The target is an MpsC domain-containing protein of a Na+-translocating membrane potential-generating system, from Cyanobacteriota.

Target sequence: MNSSALPTRGQLERTLSQRVQAFYRTQLGHQPSRVQCYIADGKITIVLEDSITKPEQLLMENGQEQLAEKVRSDLDKALHPQLSTMIQEIVGIKVVDIFSDATFDTGRSGTIVVLEEAPQLRESQPKRSREENAGVSDE

Starting nanobody, numbered sequentially along the chain: QVQLVESGGGLVQPGRSLRLSCAASGYIFSAAWLAWYRQAPGKQRELVASIDGDGDGYYADSVKGRFTISRDNGKNTVYLQMNSLKPEDTAVYYCNVINSNYWGQGTQVTVSS

Folding the sequences together gives this model.
């Protein structure tokens, strides 16, 4: 099969990261400082750094942690349909499930997207001098 | 829903050029990867070219240097400029949103002397 014209995993991941970052800026008025998207088979993991909005931070600072958590949960539920649509348009595969959680202590948010099937991707080319320095460090 | 309509195919002599168009109706997000596939009689459909949301094109080895993919997001249209056509380029050409089930009806390209 000719794979030269298929997107690589990295290309789709970069597009997803850029569009997710813009999505949160547009929808919540707060741009995460970093968005990382990982595609593994039929799943996408999205990690946001610095994802807590100023109103949520204010609630936390005033001891209203349970309300801040409720606000985050309700915002995520409200945003999931639009996020799912955007992801489907980028990867071309139907989103069949999506769920999120956040930790206020570190300001991170995580989302798992389940796709109906794995997207077709171009296989990575072996690197020049592909010694596996990470043979025991990354699995 | 997305509908894709290809046009611009025809019968041409080897060495000549054709430009295919694919008009999308409905919603196409500007970040989508758009593609041209082709299918010759009795063969499997093969990916010929794709274009990402930034407008960068990617090509099968068999068409590199001869074909150019482009897009106009304002018109929801993707194009395939086919130069130096060869008889082996004879096929029905389809546009598609990469990885999706959205396909057009195809446009026939026949390269024959």
């Amino acid at each position: 099969m000719n794979s030269s014209a298929l997107p690589t995993r990295g290309q789709l991941e970069r597009t997803l990261s850029q569009r997710v970052q813009a999505f949160y800026r547009t929808q919540l008025g707060h741009q995460p400082s970093r968005v990382q998207c990982y595609i593994a088979d039929g799943k996408i993991t999205i990690v946001l750094e610095d994802s807590i909005t100023k109103p949520e931070q204010l609630l936390m600072e005033n001891g209203q942690e349970q309300l801040a958590e409720k606000v985050r949960s309700d915002l995520d539920k409200a945003l999931h349909p639009q996020l799912s649509t955007m992801i489907q348009e980028i990867v071309g595969i139907k989103v069949v499930d999506i769920f999120s959680d956040a930790t206020f202590d570190t300001g991170r948010s995580g989302t798992i997207v389940v796709l109906e099937e794995a997207p077709q991707l171009r296989e990575s080319q072996p690197k020049r001098s592909r010694e596996e320095n990470a043979g025991v460090s990354d699995e | 829903q997305v509908q894709l309509v290809e046009s611009g195919g025809g019968l041409v002599q080897p060495g000549r050029s054709l430009r295919l168009s694919c008009a999308a109706s409905g919603y196409i997000f500007s970040a989508a990867w758009l593609a041209w596939y082709r299918q010759a009689p009795g063969k499997q459909r093969e990916l010929v070219a794709s274009i990402d949301g930034d407008g960068d094109g990617y090509y099968a080895d068999s068409v590199k240097g001869r074909f150019t993919i482009s897009r106009d997001n304002g018109k929801n249209t993707v194009y395939l400029q086919m130069n130096s056509l060869k008889p082996e380029d004879t096929a029905v050409y389809y546009c598609n949103v990469i990885n999706s089930n959205y396909w057009g009806q195809g446009t026939q390209v026949t390269v024959s002397s």

All structures and binding outcomes here are predictions from modelled interfaces, not measurements.

## Trial 1: S100H

Against the starting design, the first parent, the CDR3 mutation S100H was predicted to be equivalent and was not kept. Serine had rested against target G92, whereas histidine made a backbone-to-backbone hydrogen bond with it, which needs no particular side chain. Elsewhere, binder S30 lost its hydrogen bond to target R19.

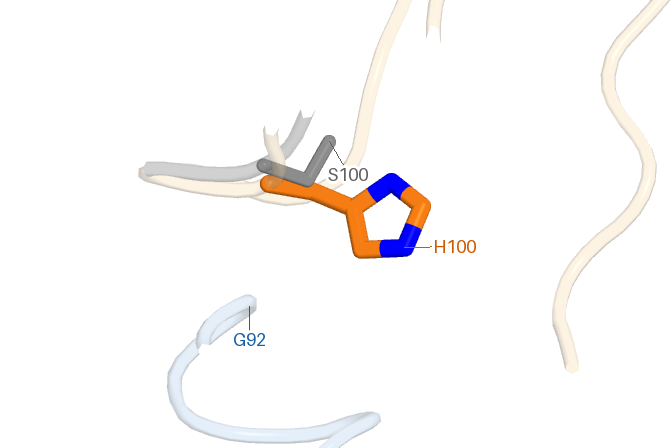
S100H beside target G92, with the old side chain gray, the new one orange and target residues blue. Dashes in these pictures mark polar contacts in a single prediction; the text follows the consensus of the predictions, so the two can differ.

## Trial 2: F29D

F29D, in CDR1, was a predicted improvement and became the parent. Phenylalanine had made no steady contact, but aspartate formed a salt bridge with R19 on a target helix. That pairing apparently outweighed both the nearby negative charge of target E89 and some lost contacts, including the hydrogen bond from binder S30 to R19.

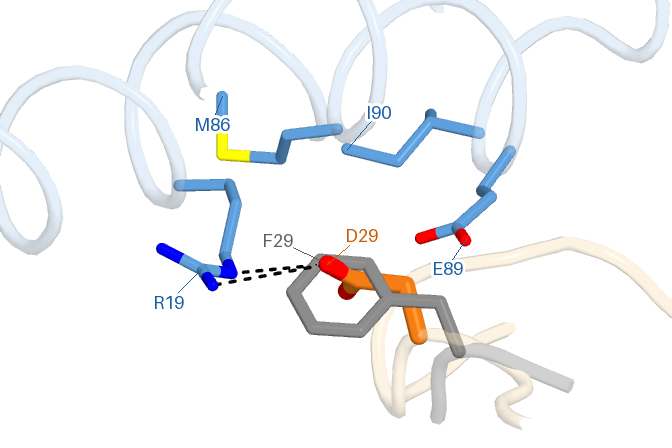
F29D with target R19, M86, E89 and I90.

## Trial 3: D56T and I98L

With D56T in CDR2 and I98L in CDR3, the binder was expected to bind more readily, and both were carried forward. Neither residue at 56 touched the target steadily, and leucine lay against target P7 as isoleucine had. Binder W33 gained a hydrogen bond to target T15, but neither mutation could be credited alone.

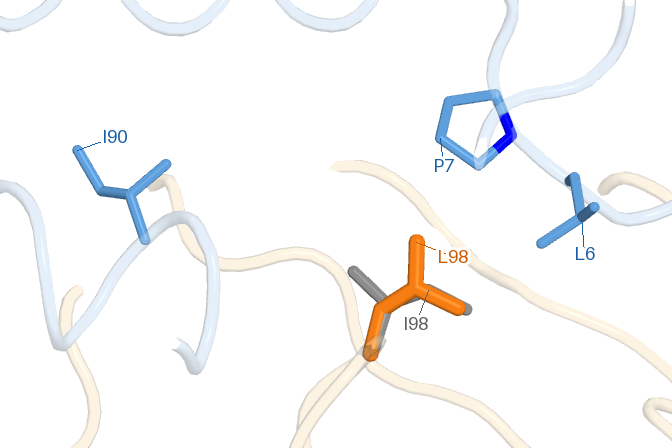
I98L with target L6, P7 and I90.

## Trial 4: V97A

Compared with the parent, V97A in CDR3 was predicted to be far worse. Valine had only grazed target E89 and G92, and alanine made no steady contact. Binder Y27 also lost its packing against E89, and Y58 against target Q11. Valine may therefore have supported the binding loops more than it gripped the target.

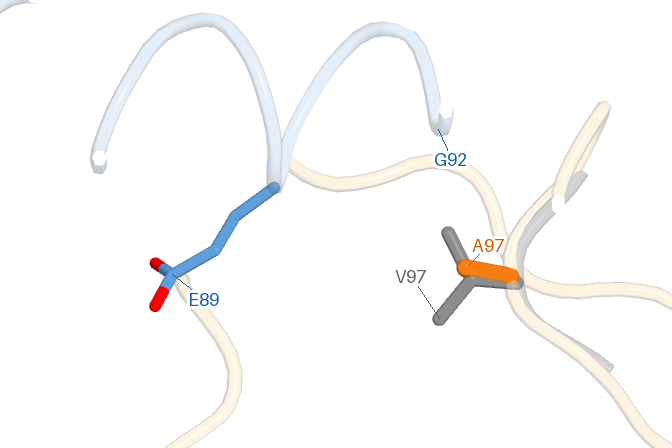
V97A with target E89 and G92.

## Trial 5: A31T

The CDR1 mutation A31T was a computed setback. Alanine had nestled against target R19 and I90, while threonine only brushed those residues and T15. Binder Y27 and Y58 lost packing too. A branched side chain may have fitted this spot poorly.

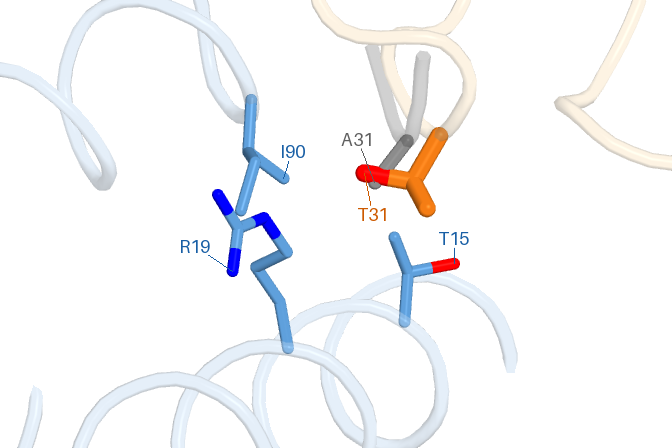
A31T with target T15, R19 and I90.

## Trial 6: S50W

Carrying S50W in CDR2, the binder was predicted to bind far less readily. Tryptophan traded serine's hydrogen bond to the backbone of target A5 for packing against A5, L6 and P7. Hydrogen bonds from binder Y58 to target Q11 and binder D61 to target S4 also disappeared, suggesting that the bulky ring disturbed the surrounding fit.

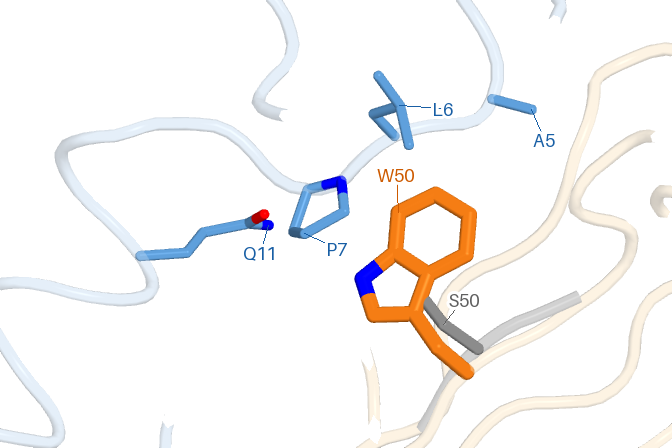
S50W with target A5, L6, P7 and Q11.

## Trial 7: D29F

Relative to the parent, the reversion D29F was modelled as worse. Phenylalanine again found no steady contact, and the salt bridge to target R19 was gone. Packing regained by binder W33, N99 and S100 did not compensate, which supported the value of the charge pair.

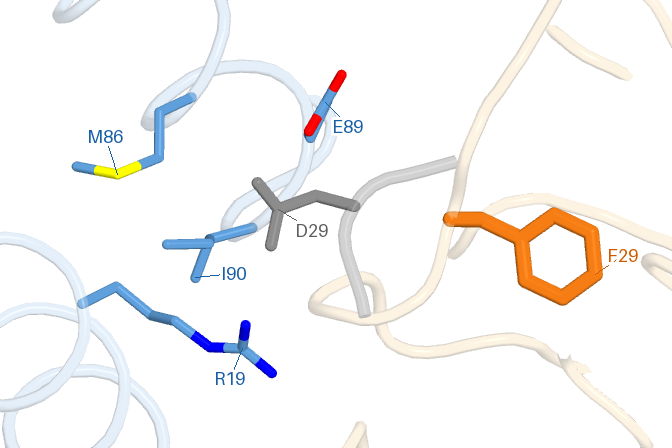
D29F with target R19, M86, E89 and I90.

## Trial 8: S50R

S50R amounted to a large predicted setback. Arginine kept the hydrogen bond to the target's A5 backbone, added another to Q11 and leaned on A5 and P7. These richer contacts did not explain the result. As with tryptophan, the side chain may simply have been too large.

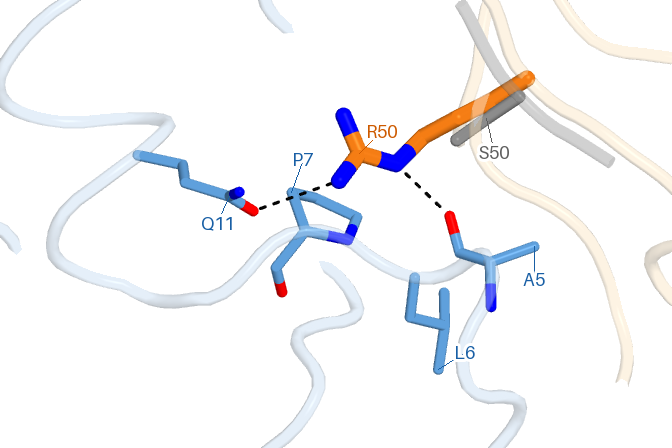
S50R with target A5, L6, P7 and Q11.

## Trial 9: S100Y

With S100Y, the binder was expected to bind much as before, so serine stayed. Both side chains only skimmed target G92. Together with the histidine result, this suggested a tolerant position where a ring had little to gain.

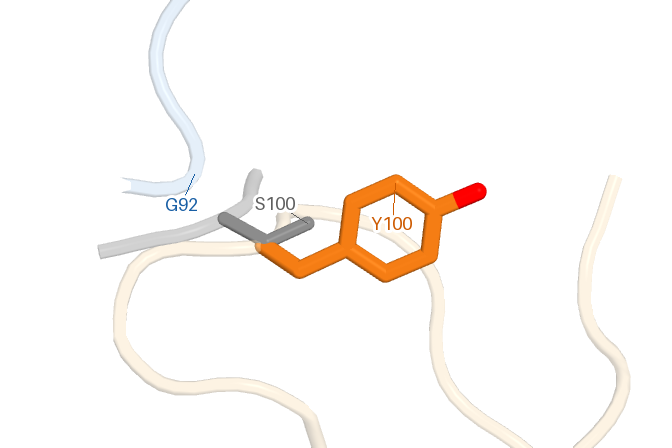
S100Y beside target G92.

## Trial 10: Y59N

Set against the parent, Y59N in CDR2 was predicted to be better and was adopted. A backbone hydrogen bond to target S4 gave way to light contact with S4 and A5. Binder S50 gained packing against A5, and D29 shifted its packing from target R19 to E89. The benefit may have been indirect, since the contacts offered no clear explanation.

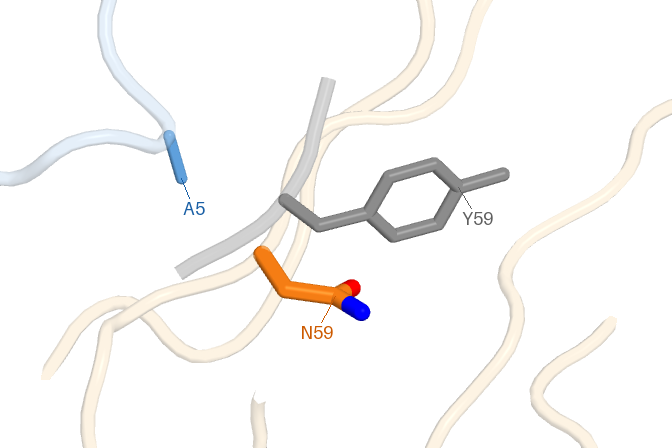
Y59N beside target A5.

## Trial 11: A31G and Y58G

Together, A31G and Y58G were a modelled setback. Alanine's packing against target I90 faded to a light touch. In CDR2, removing the tyrosine cost its packing against target A5 and its hydrogen bond to Q11. Glycine also makes loops more flexible, and either mutation could have been responsible.

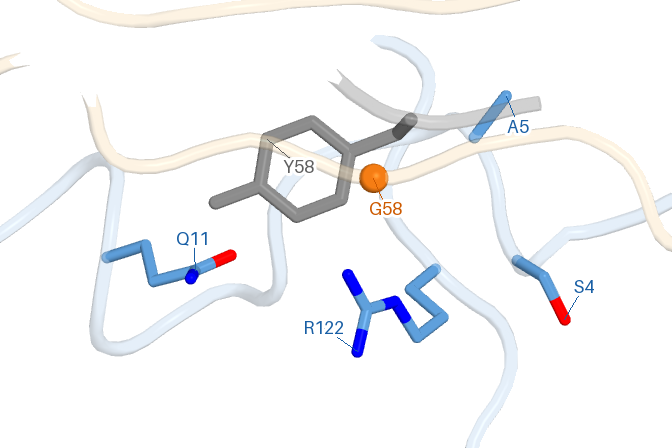
Y58G with target S4, A5, Q11 and R122.

## Trial 12: N59Y and L98I

After the reversions N59Y and L98I, the binder was predicted to bind less readily. Position 59 still just grazed target S4 and A5, while isoleucine reached L6 as well as P7. Binder S50 and D29 lost the packing gained in trial 10. The result favored keeping N59 and L98 together without separating their effects.

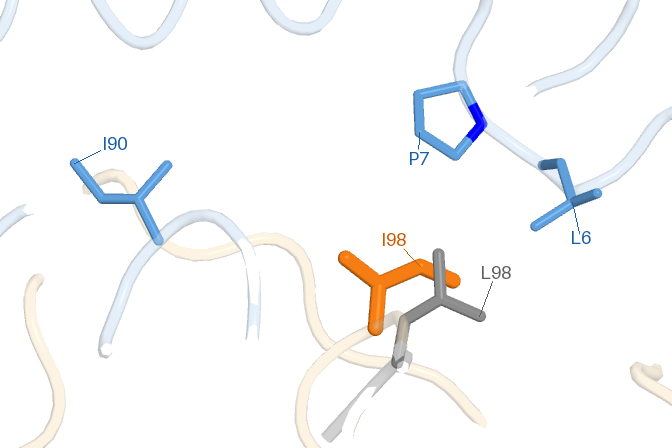
L98I with target L6, P7 and I90.

## Trial 13: Y58H and L98F

Versus the parent, Y58H with L98F was computed to be far worse. Tyrosine had engaged target A5 and Q11, and leucine P7, but the variant had no reliable binding pose from which to read new contacts. Histidine's shorter reach or phenylalanine's bulk might have been the cause.

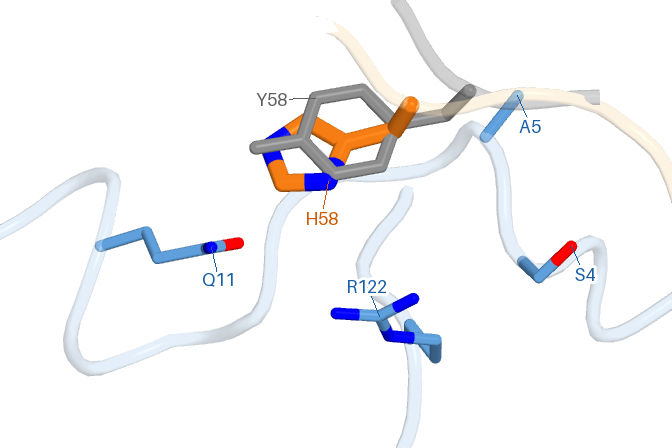
Y58H with target S4, A5, Q11 and R122.

## Trial 14: S50E

S50E was a major predicted setback. Serine had sat against target A5 and hydrogen-bonded to its backbone, whereas the glutamate variant could not be placed with confidence. Aromatic, positive and negative replacements had now all fared badly, pointing to size as the likely shared problem.

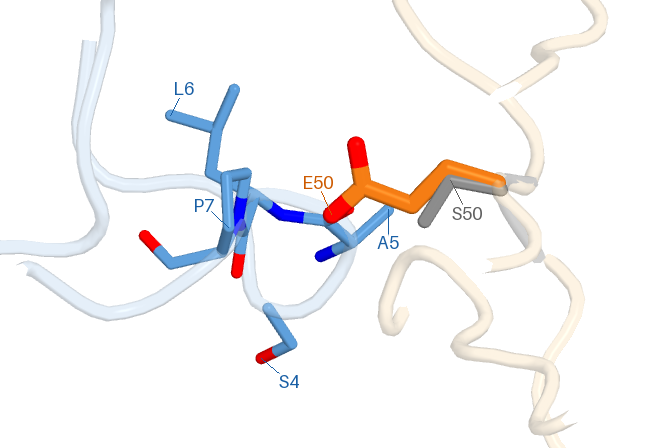
S50E laid onto the parent's pose, with target S4, A5, L6 and P7.

## Trial 15: N99L

With N99L in CDR3, the binder was expected to bind much less readily. Asparagine had hydrogen-bonded to the backbones of target V91 and Q120 while contacting G92 and I93. Leucine only lay against P119 and Q120. It is similar in size but cannot hydrogen-bond through its side chain, so the polar amide was probably what mattered.

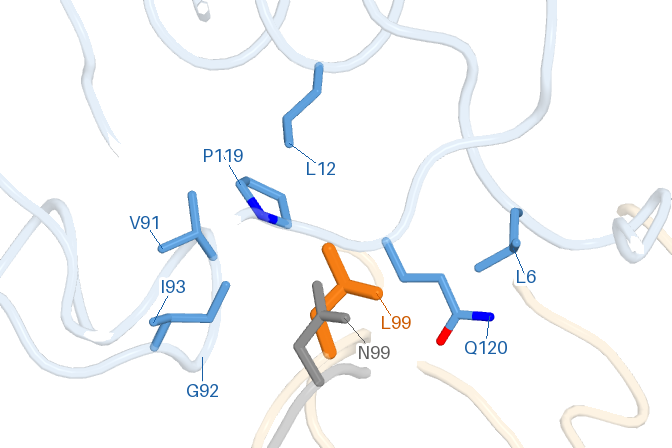
N99L with target L6, L12, V91, G92, I93, P119 and Q120.

## Trial 16: S30D

In comparison with the parent, S30D in CDR1 was predicted to be worse. Serine had lightly touched target R19, but aspartate made no steady contact. It may have added a negative charge beside binder D29 without finding a partner of its own.

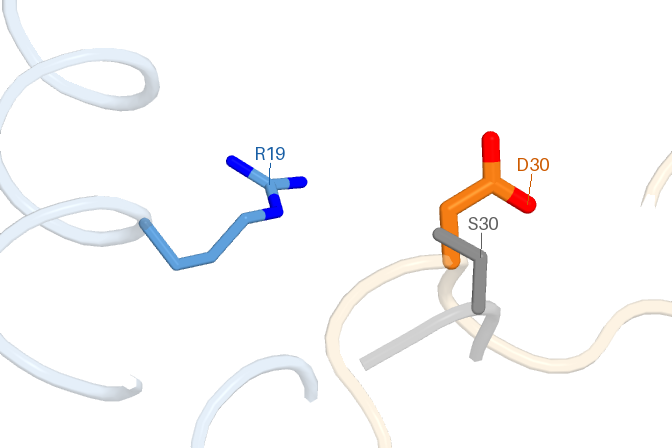
S30D near target R19.

## Trial 17: A31D

A31D was a computed improvement and became the parent. Alanine had rested against target I90, whereas aspartate settled against T15 and R19 and formed a salt bridge with the arginine. Binder N99 also gained contact with target P119. Unlike aspartate at 30, this one reached R19, which likely explained the difference.

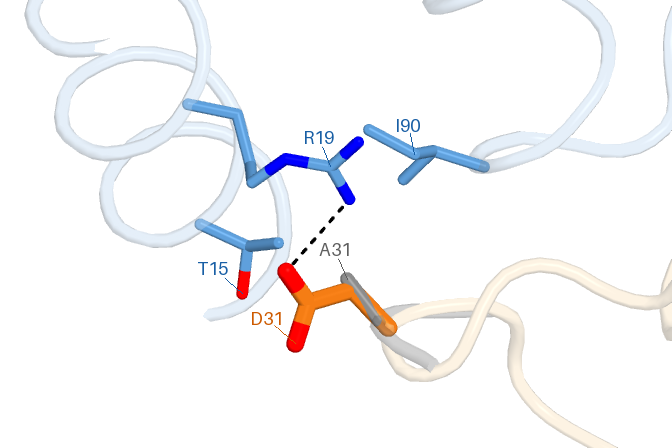
A31D with target T15, R19 and I90.

## Trial 18: N101G

With the CDR3 mutation N101G, the binder was predicted to bind about as before, and the parent was retained. Neither residue contacted the target steadily, and the loss of binder N99's contact with target P119 seemed to matter little.

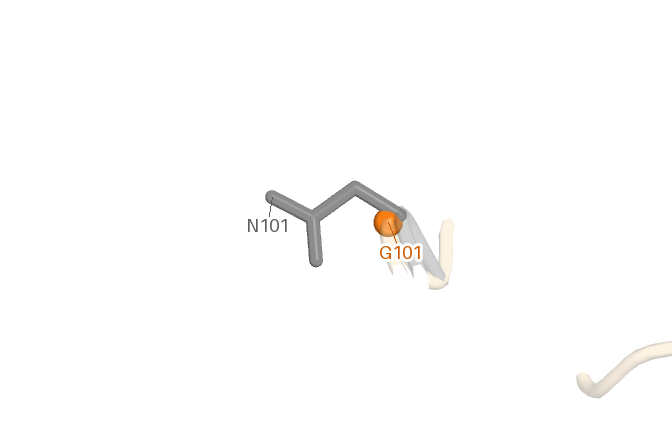
N101G, with no target residue close enough to be drawn.

## The design and its interface

The best design was the one from trial 17, carrying F29D, A31D, D56T, Y59N and I98L. It had a confidently modelled interface and was predicted to bind far better than the start.

Final sequence: QVQLVESGGGLVQPGRSLRLSCAASGYIDSDAWLAWYRQAPGKQRELVASIDGDGTGYNADSVKGRFTISRDNGKNTVYLQMNSLKPEDTAVYYCNVLNSNYWGQGTQVTVSS

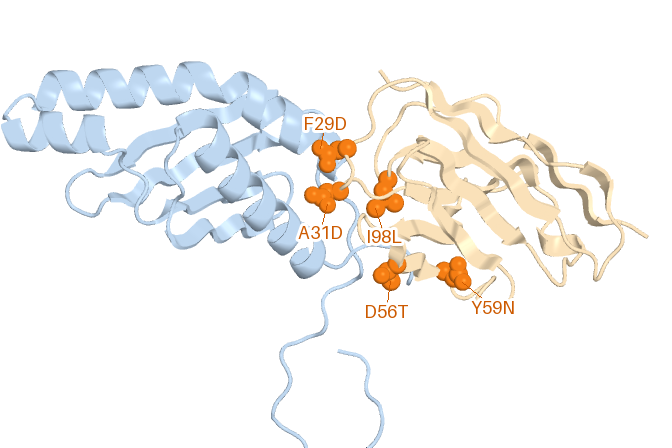
The final complex, with the target pale blue, the binder pale orange and the side chains that differ from the start as orange spheres.

The predictions favored aspartates at binder positions 29 and 31, both paired with target R19. Placement mattered, since aspartate at 30 and threonine at 31 were setbacks. In CDR3, they favored asparagine at 99 for bonding to the target's V91 and Q120 backbones, and valine over alanine at 97. Positions 100 and 101 tolerated the changes tried.

Along the target's N-terminal loop, the predictions favored a small serine at binder position 50 against A5. They also supported Y58 bonding to target Q11 and L98 against target P7, although these were only changed in pairs. N59 helped for unclear reasons, and T56 was never tested alone. Binder Y27, W33, L47 and D61 completed the interface but were never mutated.

Above all, the predictions argued against enlarging position 50, making 99 hydrophobic or trimming 97.